# Editing a minibinder against a DUF433 domain-containing protein

The target is a DUF433 domain-containing protein from the Terrabacteria group.

Target sequence: MPRSVPVSVRLKAETYRLARELARRTSRPLSAIVSELAEEAFRMRRHPGIAFAGPPGDRRARVEGTGLDVWEVIAVYRACREDIDRTRRVLEHVTPRQIEAALRYCRAYPEEIDALVAENERSREEWERLYPHLAPLSG

Starting binder: MTEEEILEELRKLVKKAEKAEKEGDKVEEYKQQIKIKRKAEKIPELMKYIESQVGYHMPRLIAIALVARYLKLKE

Folding the sequences together gives this model.
């Protein structure tokens, strides 16, 4: 099977205008905007309680109603030795059902979530190398 | 809650996060990082500052350092 398949779609005028504006602001092709939104919509249908946030090209899966990205919930869960009760003591506003939604999403898209967790686990020395204009920021 | 009250609360949270980092207490560090994120999102100017420095992406260490830097600018 090919990695992607071209398709033609007709968009209502307002939908086209909104997508075009996003494409222009972010210097991304209109097709990339539409493709990204379509993928997210199908993921949300498969994963109740999961939504998406962030600008085009940098979209993050988010646990609905929590203000937290899936990777954030997973990072805490792993730091709590994969214990839901311990996780809830850290994330006091998050229900067990919401944690389970994040876990199911992570099982479906492990590379995506693992990459975000790994990025956040970078050492202070490593992030100072990546953002030298911001070091030193302690203060 | 006023912006000044939120900023003062952020100062306390940043100190707790920095202490947790020094002690290697990953769970406590994440807890404070998440509290900082939620409070910072209530201050649009702070969110604009963070976005101007690192985009939408908000790694824990960079976000904490940027919040600390912003708080000093507000003194």
């Amino acid at each position: 099977m090919p990695r992607s398949v071209p398709v033609s779609v007709r968009l209502k005028a307002e939908t086209y205008r909104l997508a075009r504006e996003l494409a222009r602001r972010t210097s991304r092709p209109l097709s990339a905007i539409v493709s990204e939104l379509a993928e997210e919509a199908f993921r949300m249908r498969r994963h109740p309680g999961i939504a998406f946030a962030g600008p085009p090209g940098d979209r993050r899966a988010r646990v609905e109603g929590t203000g937290l990205d899936v990777w954030e919930v997973i990072a805490v869960y792993r730091a709590c030795r994969e214990d839901i009760d311990r996780t809830r003591r850290v994330l006091e506003h998050v229900t067990p059902r919401q944690i389970e939604a994040a876990l199911r999403y992570c099982r479906a898209y492990p590379e995506e979530i693992d990459a975000l967790v790994a990025e956040n686990e970078r050492s202070r020395e490593e992030w100072e190398r990546l953002y030298p204009h911001l070091a030193p920021l302690s203060g | 809650m006023t912006e000044e009250e939120i900023l003062e609360e952020l100062r306390k949270l940043v100190k707790k996060a920095e202490k947790a980092e020094k002690e290697g207490d990953k769970v406590e560090e994440y807890k404070q990082q998440i509290k900082i994120k939620r409070k910072a999102e209530k201050i649009p100017e702070l969110m604009k500052y963070i976005e101007s420095q690192v985009g939408y992406h908000m790694p824990r260490l960079i976000a904490i350092a940027l919040v600390a830097r912003y708080l000093k600018l507000k003194e």

However plausible, all structures and binding effects here are predictions, not measurements.

## Mutant 1

Changing the binder's glutamate 21 to leucine, tyrosine 56 to phenylalanine and proline 59 to asparagine leaves the modelled interaction about the same, so the starting design remains the current lead. Leu21 gives up a salt bridge to target Arg124. Phe56, lacking a hydroxyl, loses the hydrogen bond to target Arg62 but still rests on Pro55. Asn59 settles against target Asn120 and Trp127, which may offset these losses.

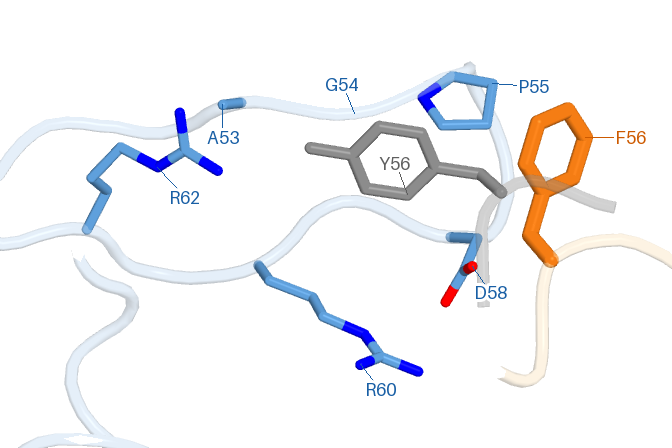
Tyrosine 56 to phenylalanine near target Gly54, Pro55 and Arg62, with the old side chain gray, the new one orange and target residues blue. Throughout, dashed lines are the polar contacts of just the one model drawn; only those that persist from model to model count as bonds in the text.

## Mutant 2

With glutamate 21 to aspartate and arginine 60 to phenylalanine, the binder performs on a par with the current lead in silico. The shorter Asp21 still pairs with target Arg124. Phe60 trades a salt bridge to target Glu121 for packing against Glu72. Although the binder shifts, this position keeps its backbone hydrogen bond to target Asn120.

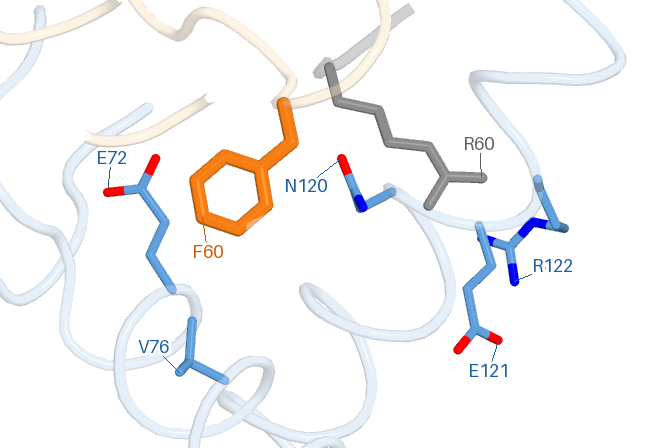
Arginine 60 to phenylalanine, with target Glu72, Asn120 and Glu121.

## Mutant 3

Lysine 26 to arginine and valine 27 to alanine make little difference by the score. Arg26 preserves the positive charge and the salt bridge to target Glu121. The small Ala27 only grazes target Ala79 and Cys80, which valine lies against, so close packing there appears dispensable in this setting.

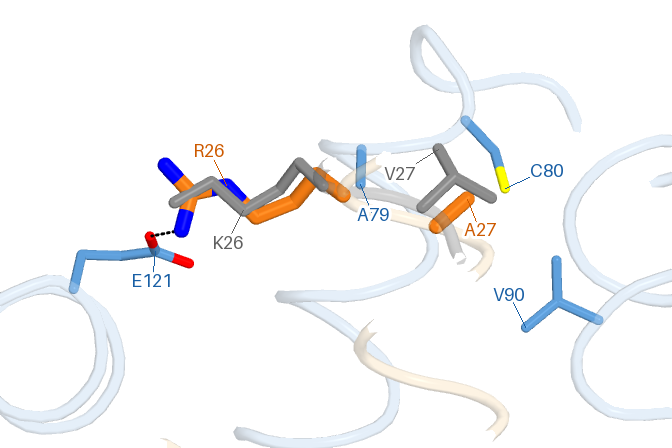
Valine 27 to alanine and lysine 26 to arginine, with target Ala79, Cys80 and Glu121.

## Mutant 4

Tyrosine 30 to glutamine with isoleucine 34 to methionine is predicted to destabilize the complex severely. The tyrosine covers target Ala75, Val76 and Ala79 and hydrogen-bonds to Asn120 and Glu121, whereas glutamine retains only the Val76 contact. Met34 keeps target Leu68 and adds Leu91. Uncovering the nonpolar patch is therefore the likelier cause, though neither edit is tested alone.

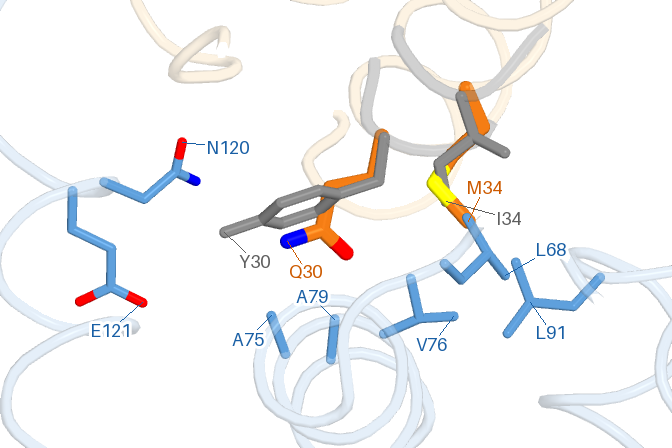
Tyrosine 30 to glutamine and isoleucine 34 to methionine, with target Leu68, Ala75, Val76 and Leu91.

## Mutant 5

After leucine 61 to glutamate and arginine 69 to lysine, the design is about as likely to bind as the current lead, by the model. Glu61 lies against target Arg124 and Trp127 as leucine does, with no salt bridge to show for its charge. Lys69 leaves target Leu137 and only brushes Leu134 and Pro136.

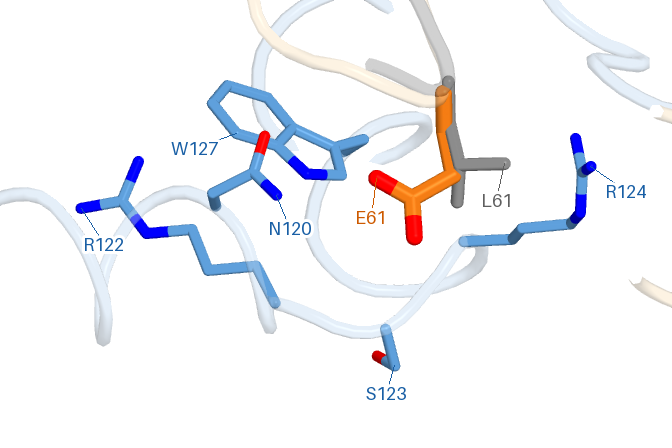
Leucine 61 to glutamate, beside target Arg124 and Trp127.

## Mutant 6

Three edits, tyrosine 56 to phenylalanine, isoleucine 62 to valine and alanine 65 to asparagine, leave predicted stability essentially unchanged. Phe56 stays on target Gly54 and Pro55 without bonding to Arg62, suggesting that the ring matters more than the hydroxyl. Val62 maintains contact with target Trp127 and Tyr131. Asn65 exchanges packing against target Trp127 and Leu137 for a hydrogen bond to Arg124 and contact with Pro136.

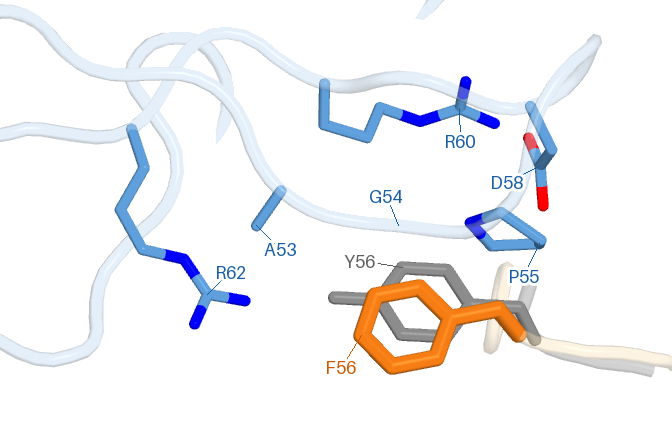
Tyrosine 56 to phenylalanine, beside target Gly54, Pro55 and Arg62.

## Mutant 7

Carrying tyrosine 30 to serine and tyrosine 56 to methionine, this mutant greatly underperforms the current lead in silico. Ser30 scarcely reaches target Val76 and loses the tyrosine's other contacts. Met56 moves from target Gly54, Pro55 and Arg62 to Asp58, and binder Lys26 loses its salt bridge to target Glu121. Removing either aromatic ring could account for the drop.

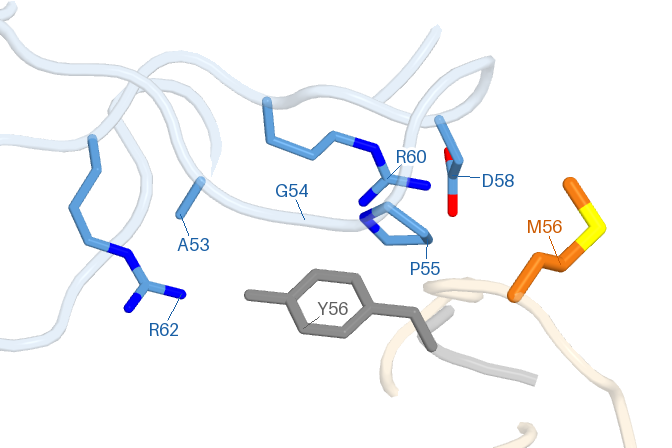
Tyrosine 56 to methionine, with target Gly54, Pro55 and Asp58.

## Mutant 8

Arginine 38 to aspartate, glutamine 53 to valine and leucine 61 to glutamine together come out roughly level with the current lead by the score. Asp38 lets go of target His93, and Gln61 only skims target Arg124 and Trp127. Val53, however, fits more closely against target His133 and Leu134, so nonpolar packing gained there may balance the losses.

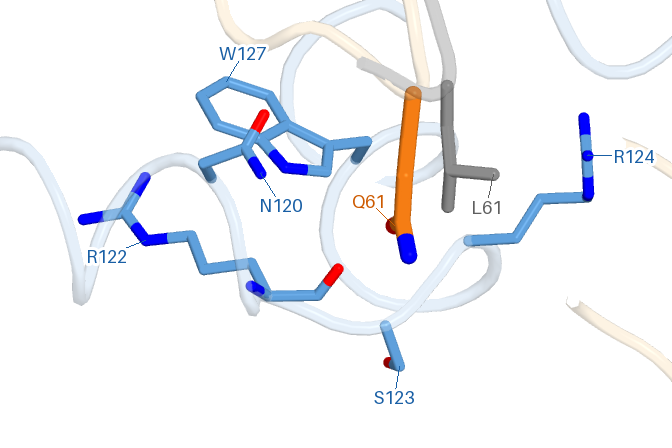
Leucine 61 to glutamine, with target Asn120, Arg124 and Trp127.

## Mutant 9

With lysine 42 to glutamine and isoleucine 62 to valine, the modelled interaction gets stronger, and this mutant becomes the current lead. Position 42 has no lasting target contact before or after. Val62, one carbon smaller, keeps target Trp127 and swaps Tyr131 for Leu137, while binder His57 gains a hydrogen bond to the backbone of target Asp58. The same valine accompanies no gain in mutant 6, and the contacts do not clearly explain the difference.

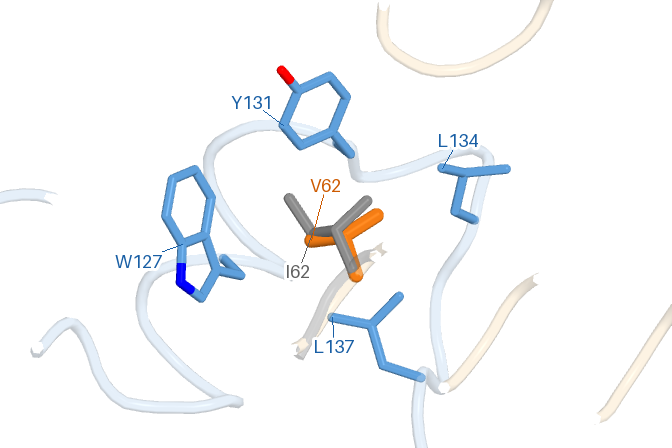
Isoleucine 62 to valine, among target Trp127, Tyr131, Leu134 and Leu137.

## Mutant 10

Tyrosine 30 to leucine plus histidine 57 to tyrosine has little predicted effect on the complex. Leu30 cannot hydrogen-bond to target Glu121 but still covers Ala75 and Val76. Glutamine and serine fail to cover both, which suggests that nonpolar reach counts for more here than an aromatic ring. Tyr57 loses the histidine's hold on target Asp58, while binder Gln33 gains a hydrogen bond to target Asn120.

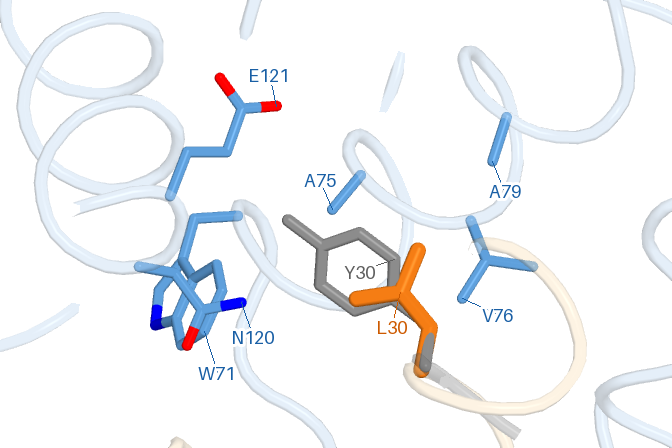
Tyrosine 30 to leucine, with target Ala75, Val76 and Glu121.

## Mutant 11

Combining valine 27 to isoleucine, tyrosine 56 to valine and proline 59 to tyrosine gives a design inferior to the current lead by the score. Ile27 keeps target Ala79 but loses Cys80. Val56 leaves target Gly54, touching Pro55 and Asp58, and Tyr59 exchanges target Tyr131 for Glu119 and Asn120. Losing both a flat ring and a rigid proline may unsettle the binder's loop, but no edit is isolated.

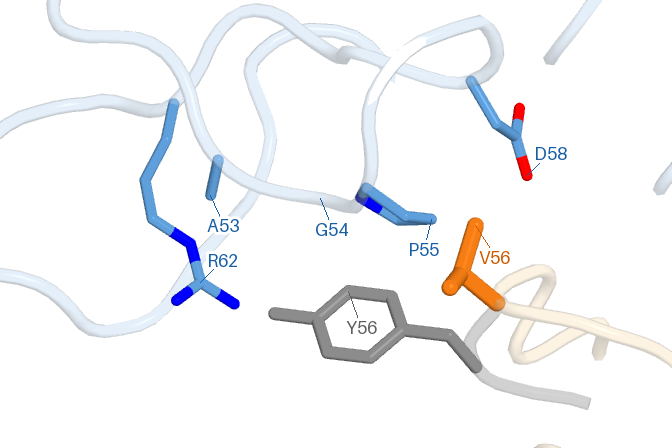
Tyrosine 56 to valine, near target Gly54, Pro55 and Asp58.

## Mutant 12

Lysine 37 to isoleucine, histidine 57 to tyrosine and proline 59 to glutamine make the design far less likely to bind, by the model. Ile37 forfeits a salt bridge to target Glu72 and a hydrogen bond to the Gly67 backbone. The binder shifts, with Tyr57 and Gln59 both meeting target Glu119. Since Tyr57 is tolerated in mutant 10, the missing charge pair is a plausible cause, though Gln59 may contribute.

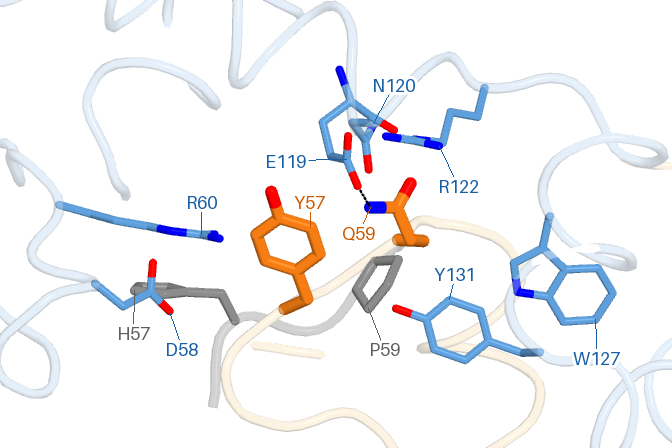
Histidine 57 to tyrosine and proline 59 to glutamine, with target Asp58, Glu119 and Trp127.

## Mutant 13

With glutamate 28 to aspartate and glutamate 29 to phenylalanine, the binder underperforms the current lead in silico. Neither position consistently touches the target in either design, so the contacts do not explain this result. Aspartate's poor helix propensity or a possibly exposed phenylalanine might disturb the binder itself.

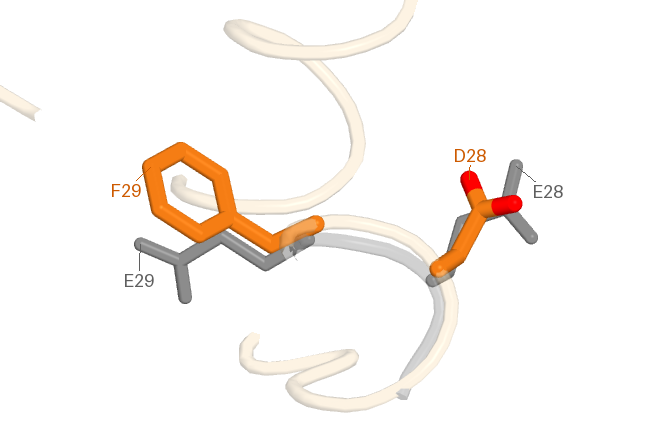
Glutamate 28 to aspartate and glutamate 29 to phenylalanine, with no target residue near enough to show.

## Mutant 14

When arginine 38 to valine, arginine 60 to tyrosine and valine 62 to threonine are combined, the modelled interaction gets much weaker. Val38 loses target Thr66 and His93. Tyr60 leaves target Trp71 and replaces a salt bridge to Glu72 with a hydrogen bond. Thr62 touches target Leu134 instead of Trp127 and Leu137. Its hydroxyl may suit that hydrophobic surface poorly, although any of the three edits could contribute.

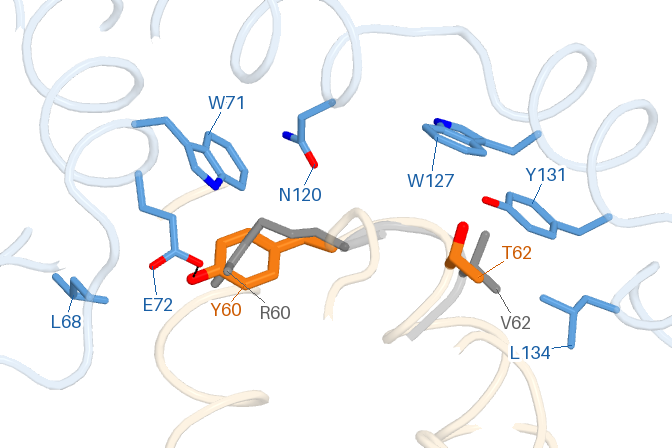
Arginine 60 to tyrosine and valine 62 to threonine, with target Trp71, Glu72, Trp127 and Leu134.

## Mutant 15

Glutamine 33 to tyrosine and arginine 60 to methionine are together predicted to stabilize the complex, and both pass into the current lead. Tyr33 hydrogen-bonds to target Glu72, where glutamine has no stable contact. Met60 gives up arginine's salt bridge to that glutamate and makes a backbone hydrogen bond to target Asn120. The edits may be complementary, with tyrosine taking over as the carboxylate's partner. Binder Lys31 also gains a salt bridge to target Glu92, while target Glu121 loses its bonds to binder Lys26 and Tyr30.

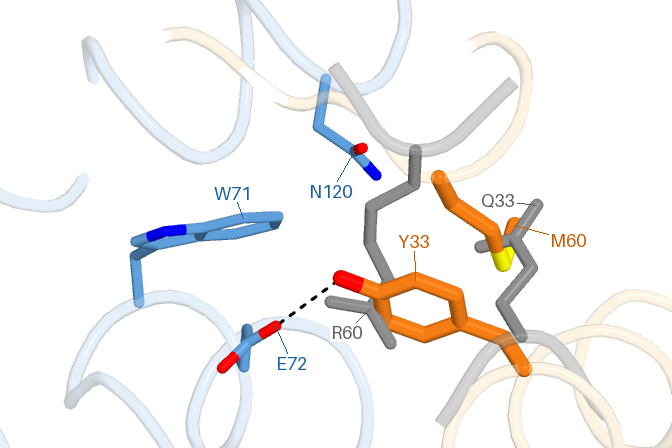
Arginine 60 to methionine and glutamine 33 to tyrosine, with target Trp71, Glu72 and Asn120.

## Mutant 16

Glutamate 41 to lysine, glutamate 51 to isoleucine and arginine 69 to lysine yield a near tie with the current lead by the score. Lys41 hydrogen-bonds to the backbone of target Gly67 but sits near the positive target Arg62, so attraction and repulsion may cancel. Position 51 stays out of the interface, and Lys69 reproduces arginine's contacts with target Leu134.

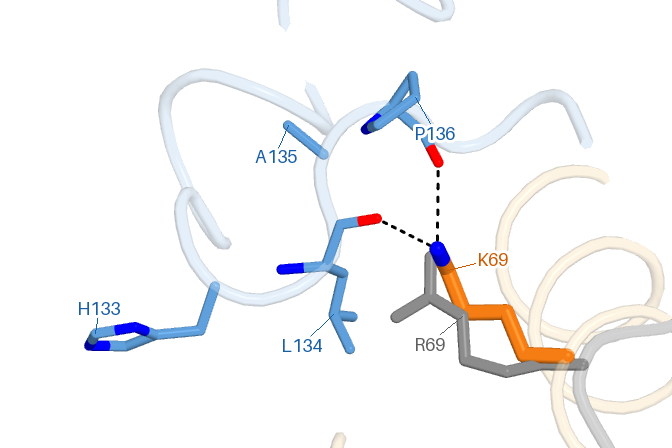
Arginine 69 to lysine, beside target His133, Leu134 and Pro136.

## Mutant 17

The mutant with tyrosine 30 to lysine, proline 59 to alanine and arginine 69 to lysine outperforms the current lead in silico and replaces it. Lys30 still spans target Ala75, Val76 and Ala79, and trades a hydrogen bond to Asn120 for a salt bridge to Glu121. A hydrocarbon stem with a charged tip seems well matched to a nonpolar patch bordered by an acid. Ala59 retains target Asn120 and Trp127, and Lys69 adds a hydrogen bond to the backbone of target Pro136. Lys69 accompanies no gain in mutants 5 and 16, but the credit cannot be assigned to one edit.

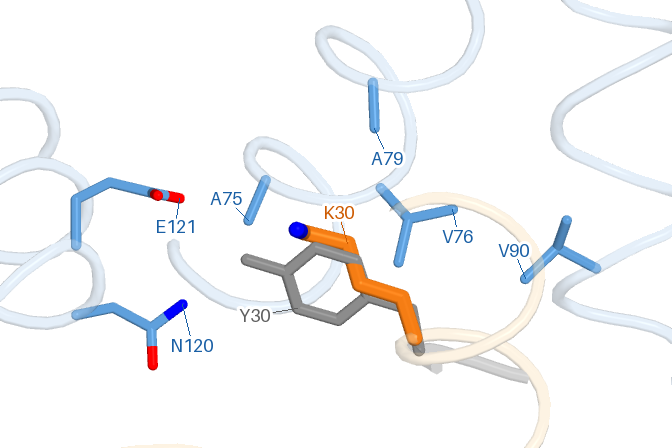
Tyrosine 30 to lysine, with target Ala75, Val76, Ala79 and Glu121.

## Mutant 18

Valine 27 to threonine with arginine 38 to histidine proves far inferior by the score. Thr27 replaces packing against target Ala79 and Cys80 with a hydrogen bond to the Ala79 backbone, and His38 hardly reaches target His93. Mutants 3 and 8 tolerate similar contact losses, so the cost may come from placing a polar hydroxyl against a nonpolar spot, or from the combination.

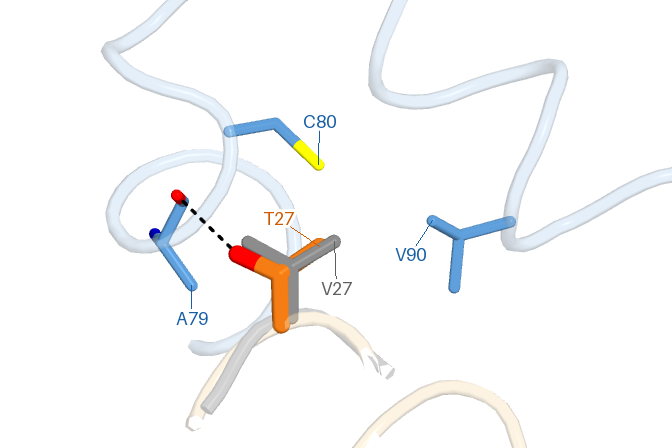
Valine 27 to threonine, near target Ala79, Cys80 and Val90.

## Mutant 19

Lysine 37 to glycine and valine 54 to isoleucine are predicted to destabilize the complex greatly. Gly37 loses the salt bridge to target Glu72 and the packing against Leu68, and its flexibility may loosen the binder's helix. Ile54 keeps target Tyr131 but loses Leu134. As in mutant 12, removing the lysine is a likely cause, though it is never tested alone.

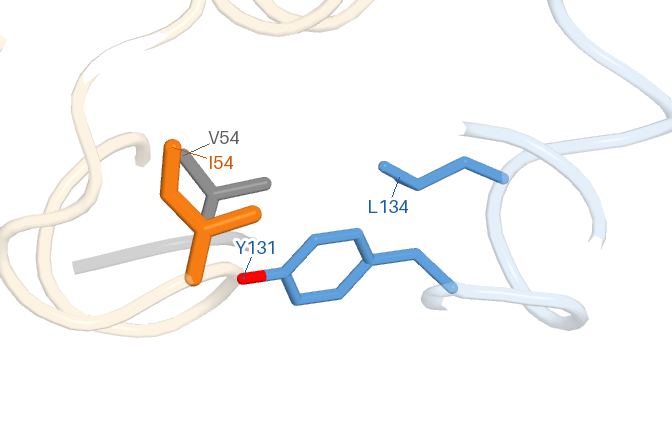
Valine 54 to isoleucine, beside target Tyr131 and Leu134.

## The final design

Mutant 17 is the best design overall and is far more likely to bind than the start, by the model. It carries Gln42 and Val62 from mutant 9, Tyr33 and Met60 from mutant 15, and its own Lys30, Ala59 and Lys69.

Final sequence: MTEEEILEELRKLVKKAEKAEKEGDKVEEKKQYIKIKRKAEQIPELMKYIESQVGYHMAMLVAIALVAKYLKLKE

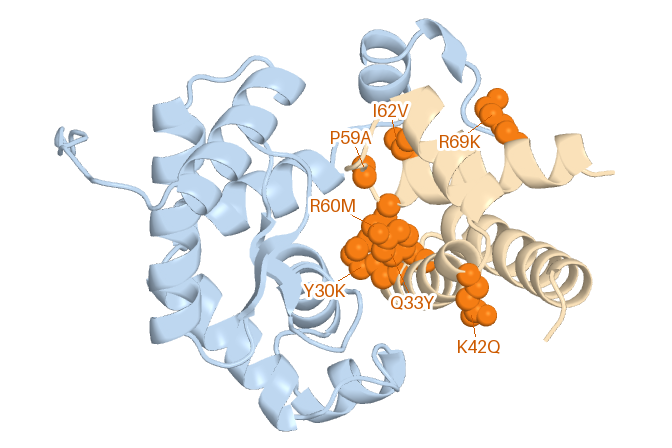
The final complex, with the target pale blue, the binder pale orange and side chains that differ from the start as orange spheres.

## What the target wants

Because every mutant combines edits, preferences at single positions are inferences. On the binder's second helix, the predictions favor a side chain at position 30 that covers target Ala75 and Val76. Tyrosine, leucine and lysine all do, and lysine also forms a salt bridge with target Glu121. They favor binder Lys37 and Tyr33 as partners for target Glu72, alongside nonpolar Val27 against target Ala79 and Cys80, and binder Ile34 against target Leu68 and Leu91.

In the binder's loop and last helix, the predictions favor an aromatic ring at position 56 over target Pro55, methionine at 60 when paired with Tyr33, and valine or isoleucine at 62 against target Trp127. Lysine or arginine at binder position 69 can bond to the target backbone around Leu134.

The binder edits to avoid, judging by the mutants predicted to be weaker, are removing Lys37, serine or glutamine at 30, threonine at 27 or 62, and methionine or valine at 56. Positions outside the interface also need care, since Asp28 with Phe29 weakens the modelled interaction without steadily touching the target.